# Designing a minibinder against a bacterial AMMECR1 domain-containing protein

The starting design is a 68-residue minibinder aimed at a bacterial AMMECR1 domain-containing protein. All structures and binding effects here are computed, and only experiments could confirm them.

Target sequence: MAEKSEYLTEEEKKYLLQLARRSIVHFLKNHQMLEEEVENPRLKQKQGAFVTLKVNGELRGCIGYPLPYKPLYQTIIEMAVAAATEDYRFPPLRPEELNDLRIEISVLTLPRKVNKPEEVVVGRHGIIVSKGFNKGLLLPQVPLEYGWDLETYLNHGCLKAGLPADEWRRGVNLEVFEAQVFSEEEAD

Starting design: GIFRVPFGPDPGSIFVIPMEVLSDEEAEQYLKYYKKFLSELPKDSKEYKYFLKQFKELAEEFGIEVEI

Predicted complex (target, then binder):
């Protein structure tokens, strides 16, 4: 089912990428979160998003809110700084890395419940698997990166939720979402 | 603050939740599962140190006393 007009315009995507970079630069210089207001009501809608940082083509950080907890622009400010400075896999980003940094943003649609596992489309859908307080999320690009079929994807969704791999066969809450993914253009 | 979920969404991504959207009941459940997660990590690892900090911050936010 088509959602409302949730797709971002090219101008909105460019703004969010620039906002993410400004947020990182501001935090590295001032150790304070950027305080910026937006006029565009679309960017004030609550949406989940991930900020992915790459330096020289390699992963340097990736943090996100998977659910629509905060307005999109605020999520980008917070997740850019978190990806840069709070990803335990990496030391905090250093200012000298900024010139080689490339930012990617993934904006998630509102999750919707599906009634049957067969409704999940590998390569299109991210999934959220939950049962009680056990929750796990996989982004839509993940099964493509690993070459997973649908059953393997669902197994890993359950494992991410802390459930037995086959728990989806007995019944779990299963939701799908899609992601708009956009990146800064590479400099030549 | 933000709260890192130990079972994050994929090999390159870290799943977080703003602490202010958690109920007391959810926080208690996350602390329970977090305690088990921490017990399985080497105590001298960077993972243990990082997640122990996250665990303590969540407990403090909700006024819950914890043992580690």
């Amino acid at each position: 089912m088509a959602e409302k007009s949730e797709y971002l315009t090219e101008e909105e995507k460019k703004y969010l990428l620039q906002l993410a970079r400004r947020s990182i630069v501001h935090f590295l210089k001032n150790h304070q979160m950027l305080e910026e207001e937006v006029e565009n009501p679309r960017l004030k809608q609550k949406q989940g998003a991930f900020v992915t940082l790459k330096v020289n083509g390699e992963l340097r950080g990736c943090i996100g809110y998977p659910l629509p907890y905060k307005p999109l622009y605020q999520t980008i400010i917070e997740m850019a700084v978190a990806a840069a400075t709070e990803d335990y896999r990496f030391p905090p980003l250093r200012p000298e890395e900024l010139n080689d940094l490339r930012i990617e943003i993934s904006v998630l649609t509102l999750p919707r419940k599906v009634n049957k596992p067969e409704e999940v489309v590998v390569g299109r859908h991210g999934i959220i698997v939950s049962k009680g307080f056990n929750k796990g999320l996989l982004l839509p690009q993940v099964p493509l990166e690993y070459g997973w079929d649908l059953e393997t994807y669902l197994n890993h969704g359950c494992l991410k939720a802390g459930l037995p791999a086959d728990e989806w066969r007995r019944g779990v809450n299963l939701e799908v979402f899609e992601a708009q993914v956009f990146s800064e253009e590479e400099a030549d | 603050g933000i709260f890192r979920v130990p079972f994050g969404p994929d090999p390159g991504s870290i799943f977080v939740i703003p602490m202010e959207v958690l109920s007391d009941e959810e926080a208690e459940q996350y602390l329970k599962y977090y305690k088990k997660f921490l017990s399985e990590l080497p105590k001298d690892s960077k993972e243990y140190k990082y997640f122990l900090k996250q665990f303590k911050e969540l407990a403090e936010e909700f006024g819950i006393e914890v043992e580690i």

The binder's second strand pairs with the target's, Ile14 and Val16 making backbone hydrogen bonds to target Cys62 and Gly64. Just beyond, Pro18 rests on target Tyr65, Tyr69 and Lys70. The binder's first helix touches target Phe133, and its second covers target Tyr88.

Each mutant is built on the best design so far, called the reference, and compared with it. Residues belong to the binder unless marked as the target's.

## Mutant 1: P9L and Y50F

The predicted interaction with the target is essentially unaffected by P9L and Y50F. Loop position 9 only grazes target Lys160, before and after. Phe50 still packs on target Tyr88 but lacks the hydroxyl that bonded to target Glu86's backbone, suggesting that bond is dispensable. The reference stays.

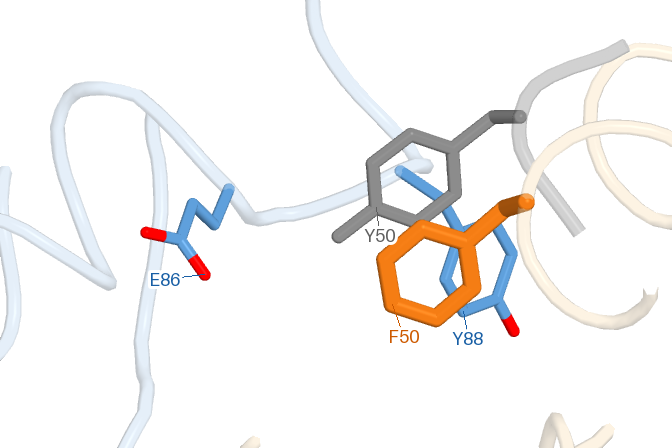
Y50F beside target Glu86 and Tyr88, with the old side chain gray, the new one orange and target residues blue. Throughout, dashed lines are the polar contacts of just the one model drawn; the description keeps to bonds found in a majority of the models.

## Mutant 2: G8E and V21L

The expected effect of G8E and V21L is that binding gets neither stronger nor weaker. Glu8 brings a negative charge but, like glycine, merely brushes target Lys160. Leu21 lies on target Tyr69 as valine did. Neither mutation is kept.

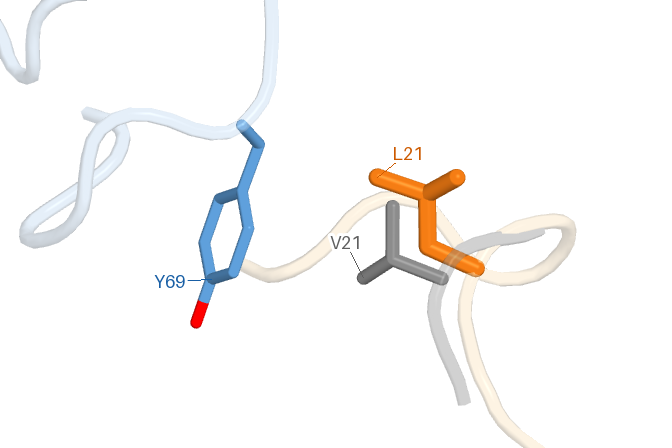
V21L next to target Tyr69.

## Mutant 3: R4L and F15I

With R4L and F15I, affinity is predicted to increase. Arg4 had no steady contact, and Leu4 only skims target Glu86. Ile15 retains phenylalanine's packing on target Pro66 and adds target Leu137. Its branched, strand-favoring side chain may suit this hydrophobic spot, though either mutation could be responsible. This becomes the reference.

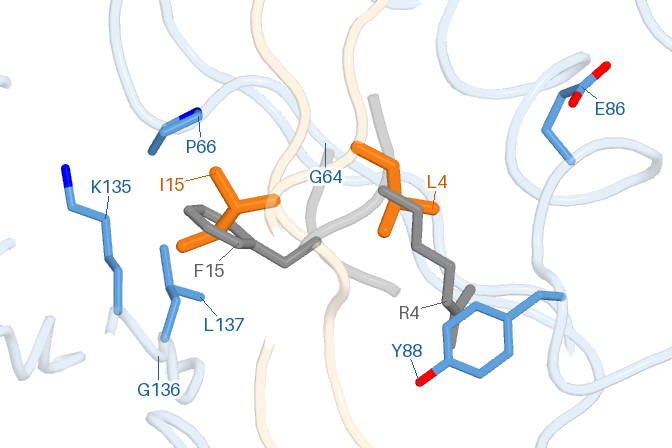
F15I and R4L, with target residues including Pro66, Glu86 and Leu137.

## Mutant 4: I2F, S13P and V21T

The modelled interaction benefits from I2F, S13P and V21T. In the first strand, Phe2 trades isoleucine's contact with target Tyr65 for target Met79, Ala82 and Glu86. Pro13 keeps serine's contacts with target Phe50 and Lys160, while its ring also reaches target Cys62, Leu137 and Leu139. Thr21 stays on target Tyr69. Broader nonpolar packing plausibly explains the gain, and all three carry forward.

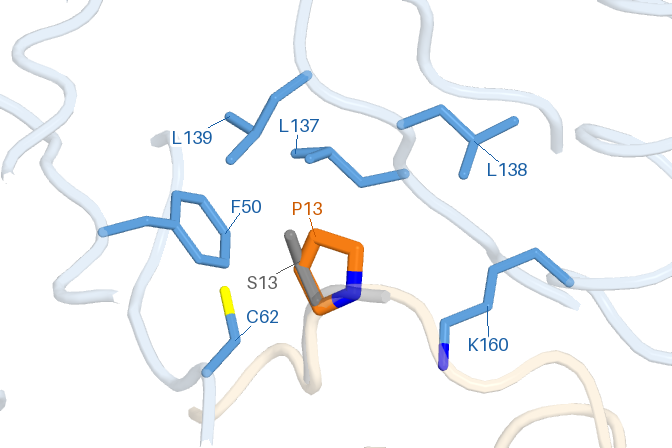
S13P among target Phe50, Cys62, Leu137, Leu139 and Lys160.

## Mutant 5: G8L, P18M and E47M

G8L, P18M and E47M together are expected to make binding much weaker. Leu8 loses the backbone hydrogen bond that glycine makes to target Lys160 in the reference. Met18 keeps target Tyr65 and Tyr69 but lets go of target Lys70, while position 47 stays on target Tyr88. Glycine and proline have unusual backbone preferences, so replacing either could distort the fit. The reference stands.

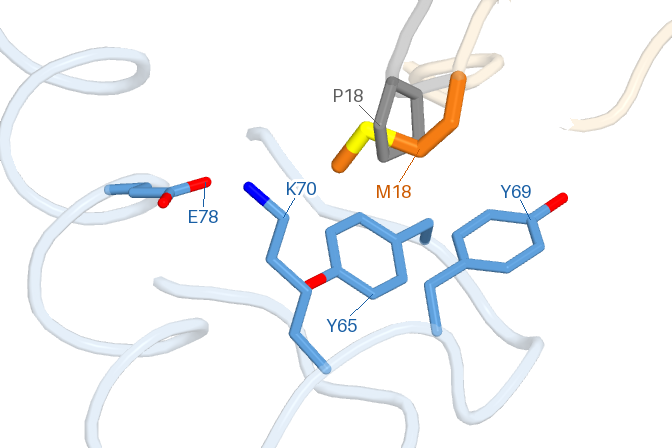
P18M near target Tyr65, Tyr69 and Lys70.

## Mutant 6: T21V

With T21V, the computed affinity stays put. Valine and the similarly shaped threonine both pack on target Tyr69, so the hydroxyl seems unimportant. Ile17 also picks up that tyrosine, without evident benefit. The reference keeps Thr21.

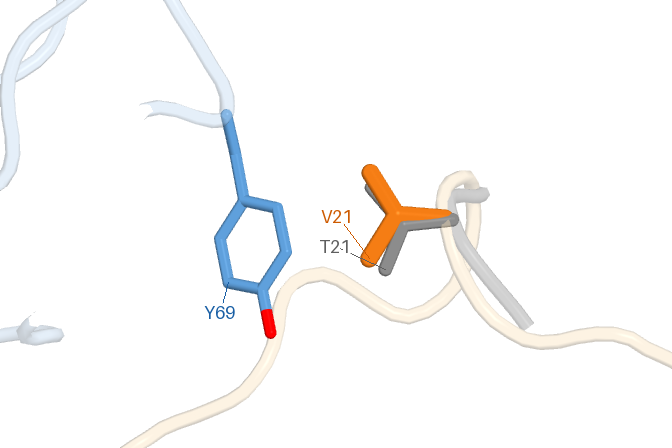
T21V against target Tyr69.

## Mutant 7: G12E, P18I and Y50A

The predicted interaction suffers badly with G12E, P18I and Y50A. No reliable bound arrangement emerges, so new contacts cannot be described. In the reference, Gly12 bonds through its backbone to target Arg89 and Lys160, Pro18 covers target Tyr65, Tyr69 and Lys70, and Tyr50 meets target Glu86 and Tyr88. Glutamate may crowd the loop, but the cause is unresolved. All three are dropped.

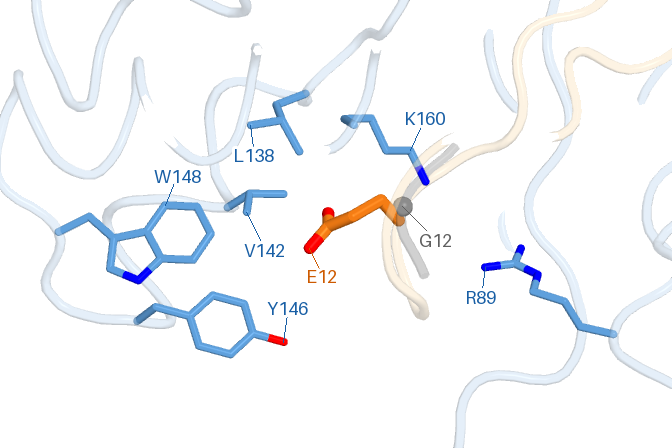
G12E, with target residues including Arg89, Leu138 and Lys160.

## Mutant 8: F7Q, T21V and Y50A

F7Q, T21V and Y50A are predicted to make binding stronger. Phe7 packed on target Tyr88 and Lys160; Gln7 instead hydrogen-bonds to that lysine. Nearby, Pro6 gains a backbone bond to target Lys135. Ala50 gives up target Glu86 but still touches target Tyr88, and Val21 remains on target Tyr69.

T21V alone was neutral, pointing toward the other two mutations. Y50A's presence here also shifts suspicion for mutant 7 toward G12E or P18I. This is the new reference.

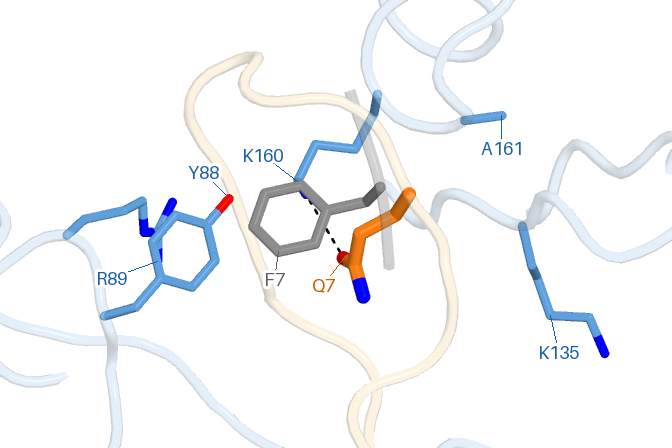
F7Q, with target residues including Tyr88, Lys135 and Lys160.

## Mutant 9: Y33N and K36E

With Y33N and K36E, both in the first helix, affinity is expected to hold level. Asn33 keeps tyrosine's packing on target Phe133 but loses its hydrogen bond to target Asn134, apparently at little cost. Position 36 makes no lasting contact with either charge. Neither is adopted.

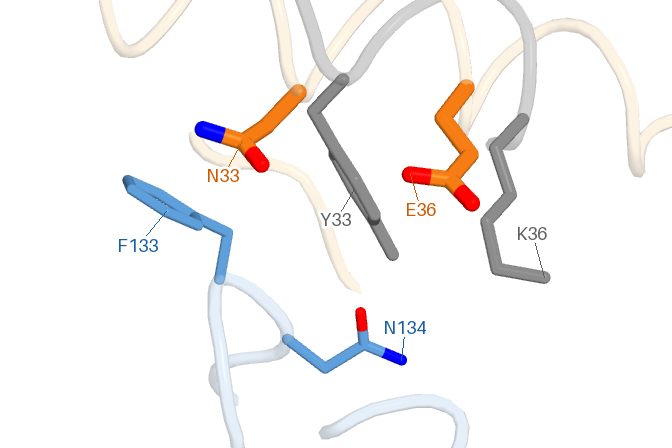
Y33N and K36E, with target Phe133 and Asn134.

## Mutant 10: S23T, Y33N and F37Y

The computed interaction suffers with S23T, Y33N and F37Y. Position 23 stays clear of the target, and Asn33 behaves as before. Tyr37 loses phenylalanine's light touch on target Asn134, and Pro6 loses its bond to target Lys135. Since Y33N was tolerated in mutant 9, the added hydroxyl at 37 is a reasonable, unproven suspect. The reference remains.

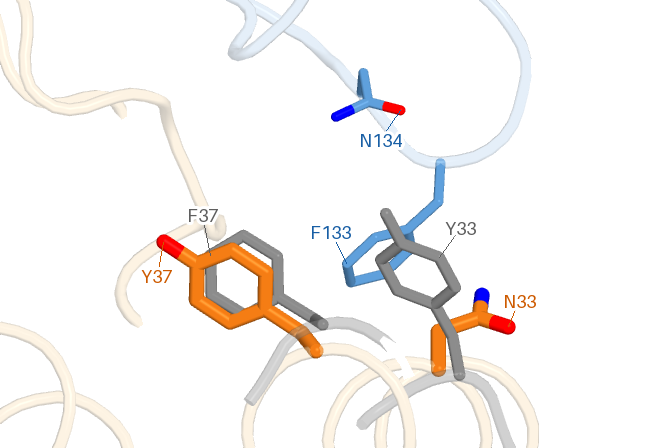
Y33N and F37Y, with target Phe133 and Asn134.

## Mutant 11: Q54N

Q54N is predicted to make binding stronger. Neither amide, in the second helix, touches the target steadily, so direct contacts cannot explain this. Elsewhere, Pro6 and Tyr33 gain packing on target Asn134, and Glu20 on target Lys70; the shorter side chain may let the binder settle differently. Q54N joins the reference.

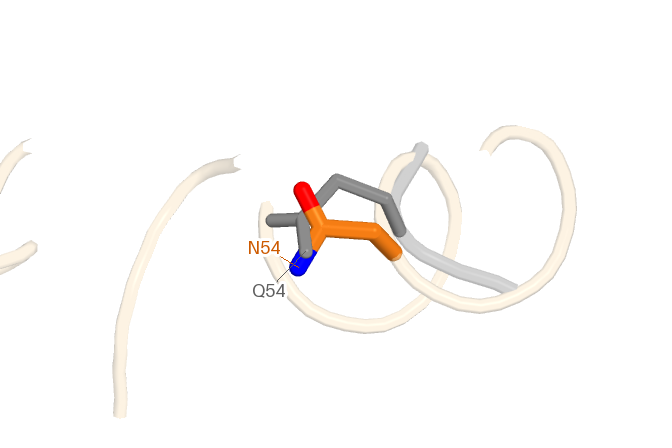
Q54N, with no target residue close enough to draw.

## Mutant 12: F37A

With F37A, affinity is expected to fall sharply. Phe37 packs on target Asn134 in the reference, and alanine cannot reach it. Pro6 also loses target Asn134 and Lys135, and Tyr33 its hydrogen bond to that asparagine. The ring therefore seems to support this whole patch, and Phe37 stays.

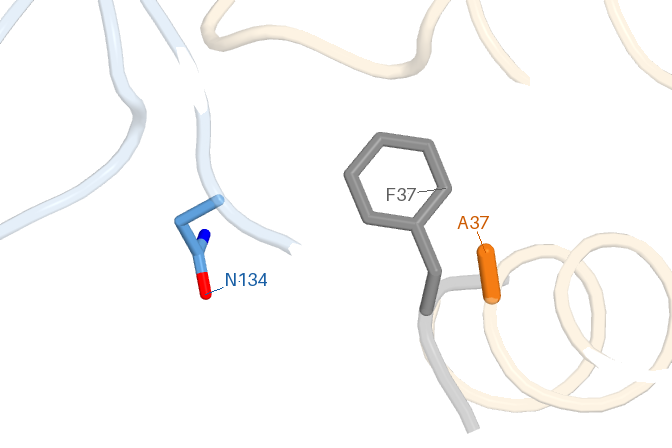
F37A near target Asn134.

## Mutant 13: P6F

The modelled interaction suffers with P6F. Phe6 retains the backbone bond to target Lys135 but packs on target Phe133 instead of target Asn134. Tyr33 loses its packing on that asparagine too. A compact, rigid proline appears to fit this loop better, and it is retained.

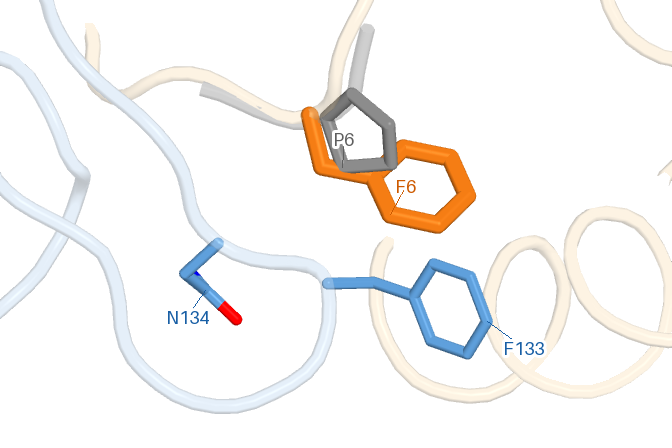
P6F beside target Phe133 and Asn134.

## Mutant 14: Q7L, I14V and E20Q

Q7L, I14V and E20Q are predicted to make binding much weaker. Leu7 packs on target Lys160 but cannot reproduce glutamine's hydrogen bond. Val14 preserves the strand pairing but trades target Arg89 for target Ile63. Neutral Gln20 forfeits the salt bridge to target Lys70, though it removes a like charge near target Glu78. Pro6 also loses its contacts. Any of these losses could matter, and the reference is unchanged.

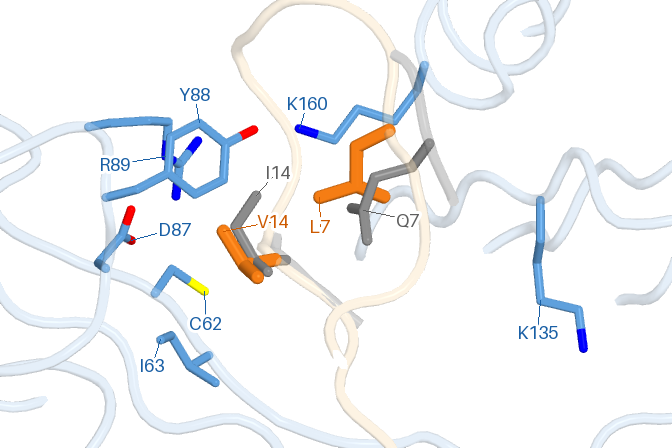
I14V and Q7L, with target residues including Ile63, Tyr88, Arg89 and Lys160.

## Mutant 15: F2L and P6E

With F2L and P6E, the computed affinity decreases. Leu2 holds target Met79 but no longer reaches target Ala82. Glu6 only grazes target Lys135, losing proline's backbone bond and its packing on target Asn134, from which Tyr33 also detaches. Either site may account for the decline, and neither mutation is kept.

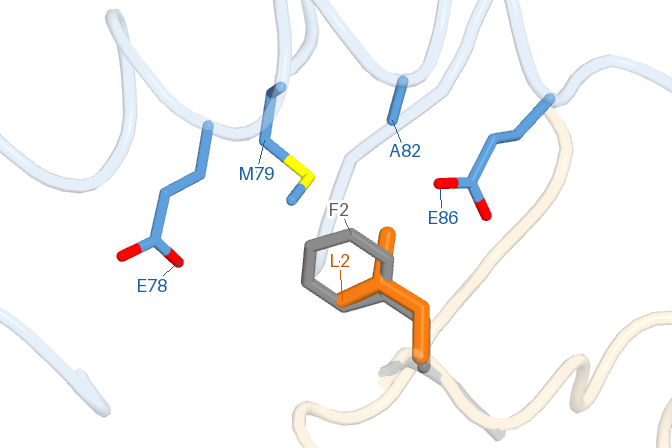
F2L near target Met79 and Ala82.

## Mutant 16: F2I and Q7F

The predicted interaction suffers greatly with F2I and Q7F, which restore the starting residues. Ile2 leaves target Met79 and Ala82 for target Tyr65. Phe7 packs on target Tyr88 and Lys160 without glutamine's hydrogen bond, and Pro6 again loses its contacts. This supports the value of Phe2 and Gln7 as a pair without separating them. The reference stays.

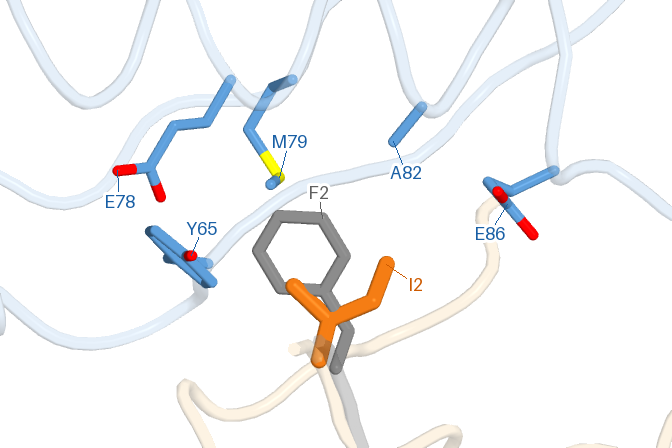
F2I, with target residues including Tyr65, Met79 and Ala82.

## What this target wants

The best design is mutant 11, predicted to bind far better than the start, with a confidently modelled interface. It carries I2F, R4L, F7Q, S13P, F15I, Y50A and Q54N.

Final design: GFFLVPQGPDPGPIIVIPMEVLSDEEAEQYLKYYKKFLSELPKDSKEYKAFLKNFKELAEEFGIEVEI

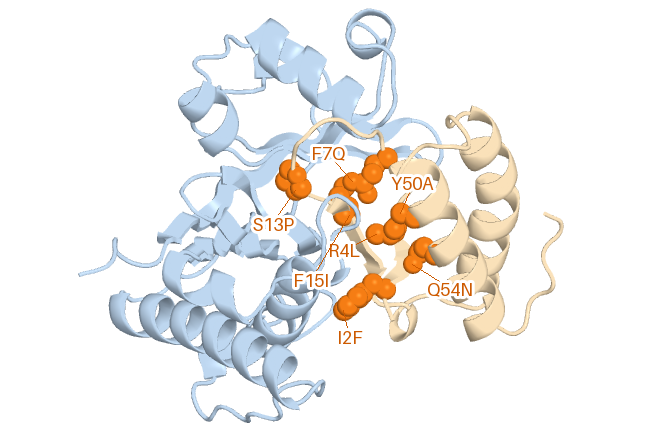
The final complex, with the target pale blue, the binder pale orange and side chains that differ from the start as orange spheres.

The predictions favor a strand paired with target Cys62 and Gly64, carrying branched hydrophobic residues at 14 to 16. Around it, they favor Pro13 against target Phe50 and Leu137, Pro18 against target Tyr65 and Tyr69, an acidic Glu20 for target Lys70, and an aromatic Phe2 on target Met79 and Ala82. In the first loop they prefer Gln7, hydrogen-bonded to target Lys160, over nonpolar alternatives. Most of these preferences come from combined mutations.

Single mutations give firmer support to Pro6 and Phe37 around target Asn134, and to Asn54, which seems to act indirectly. Positions 21, 33 and 50 tolerate some variety.

The predictions argue against shrinking Phe37 or replacing Pro6. They also counsel caution with Gly12 and Pro18, changed only in mutants that fared much worse, and with Gly8 once its backbone engages target Lys160.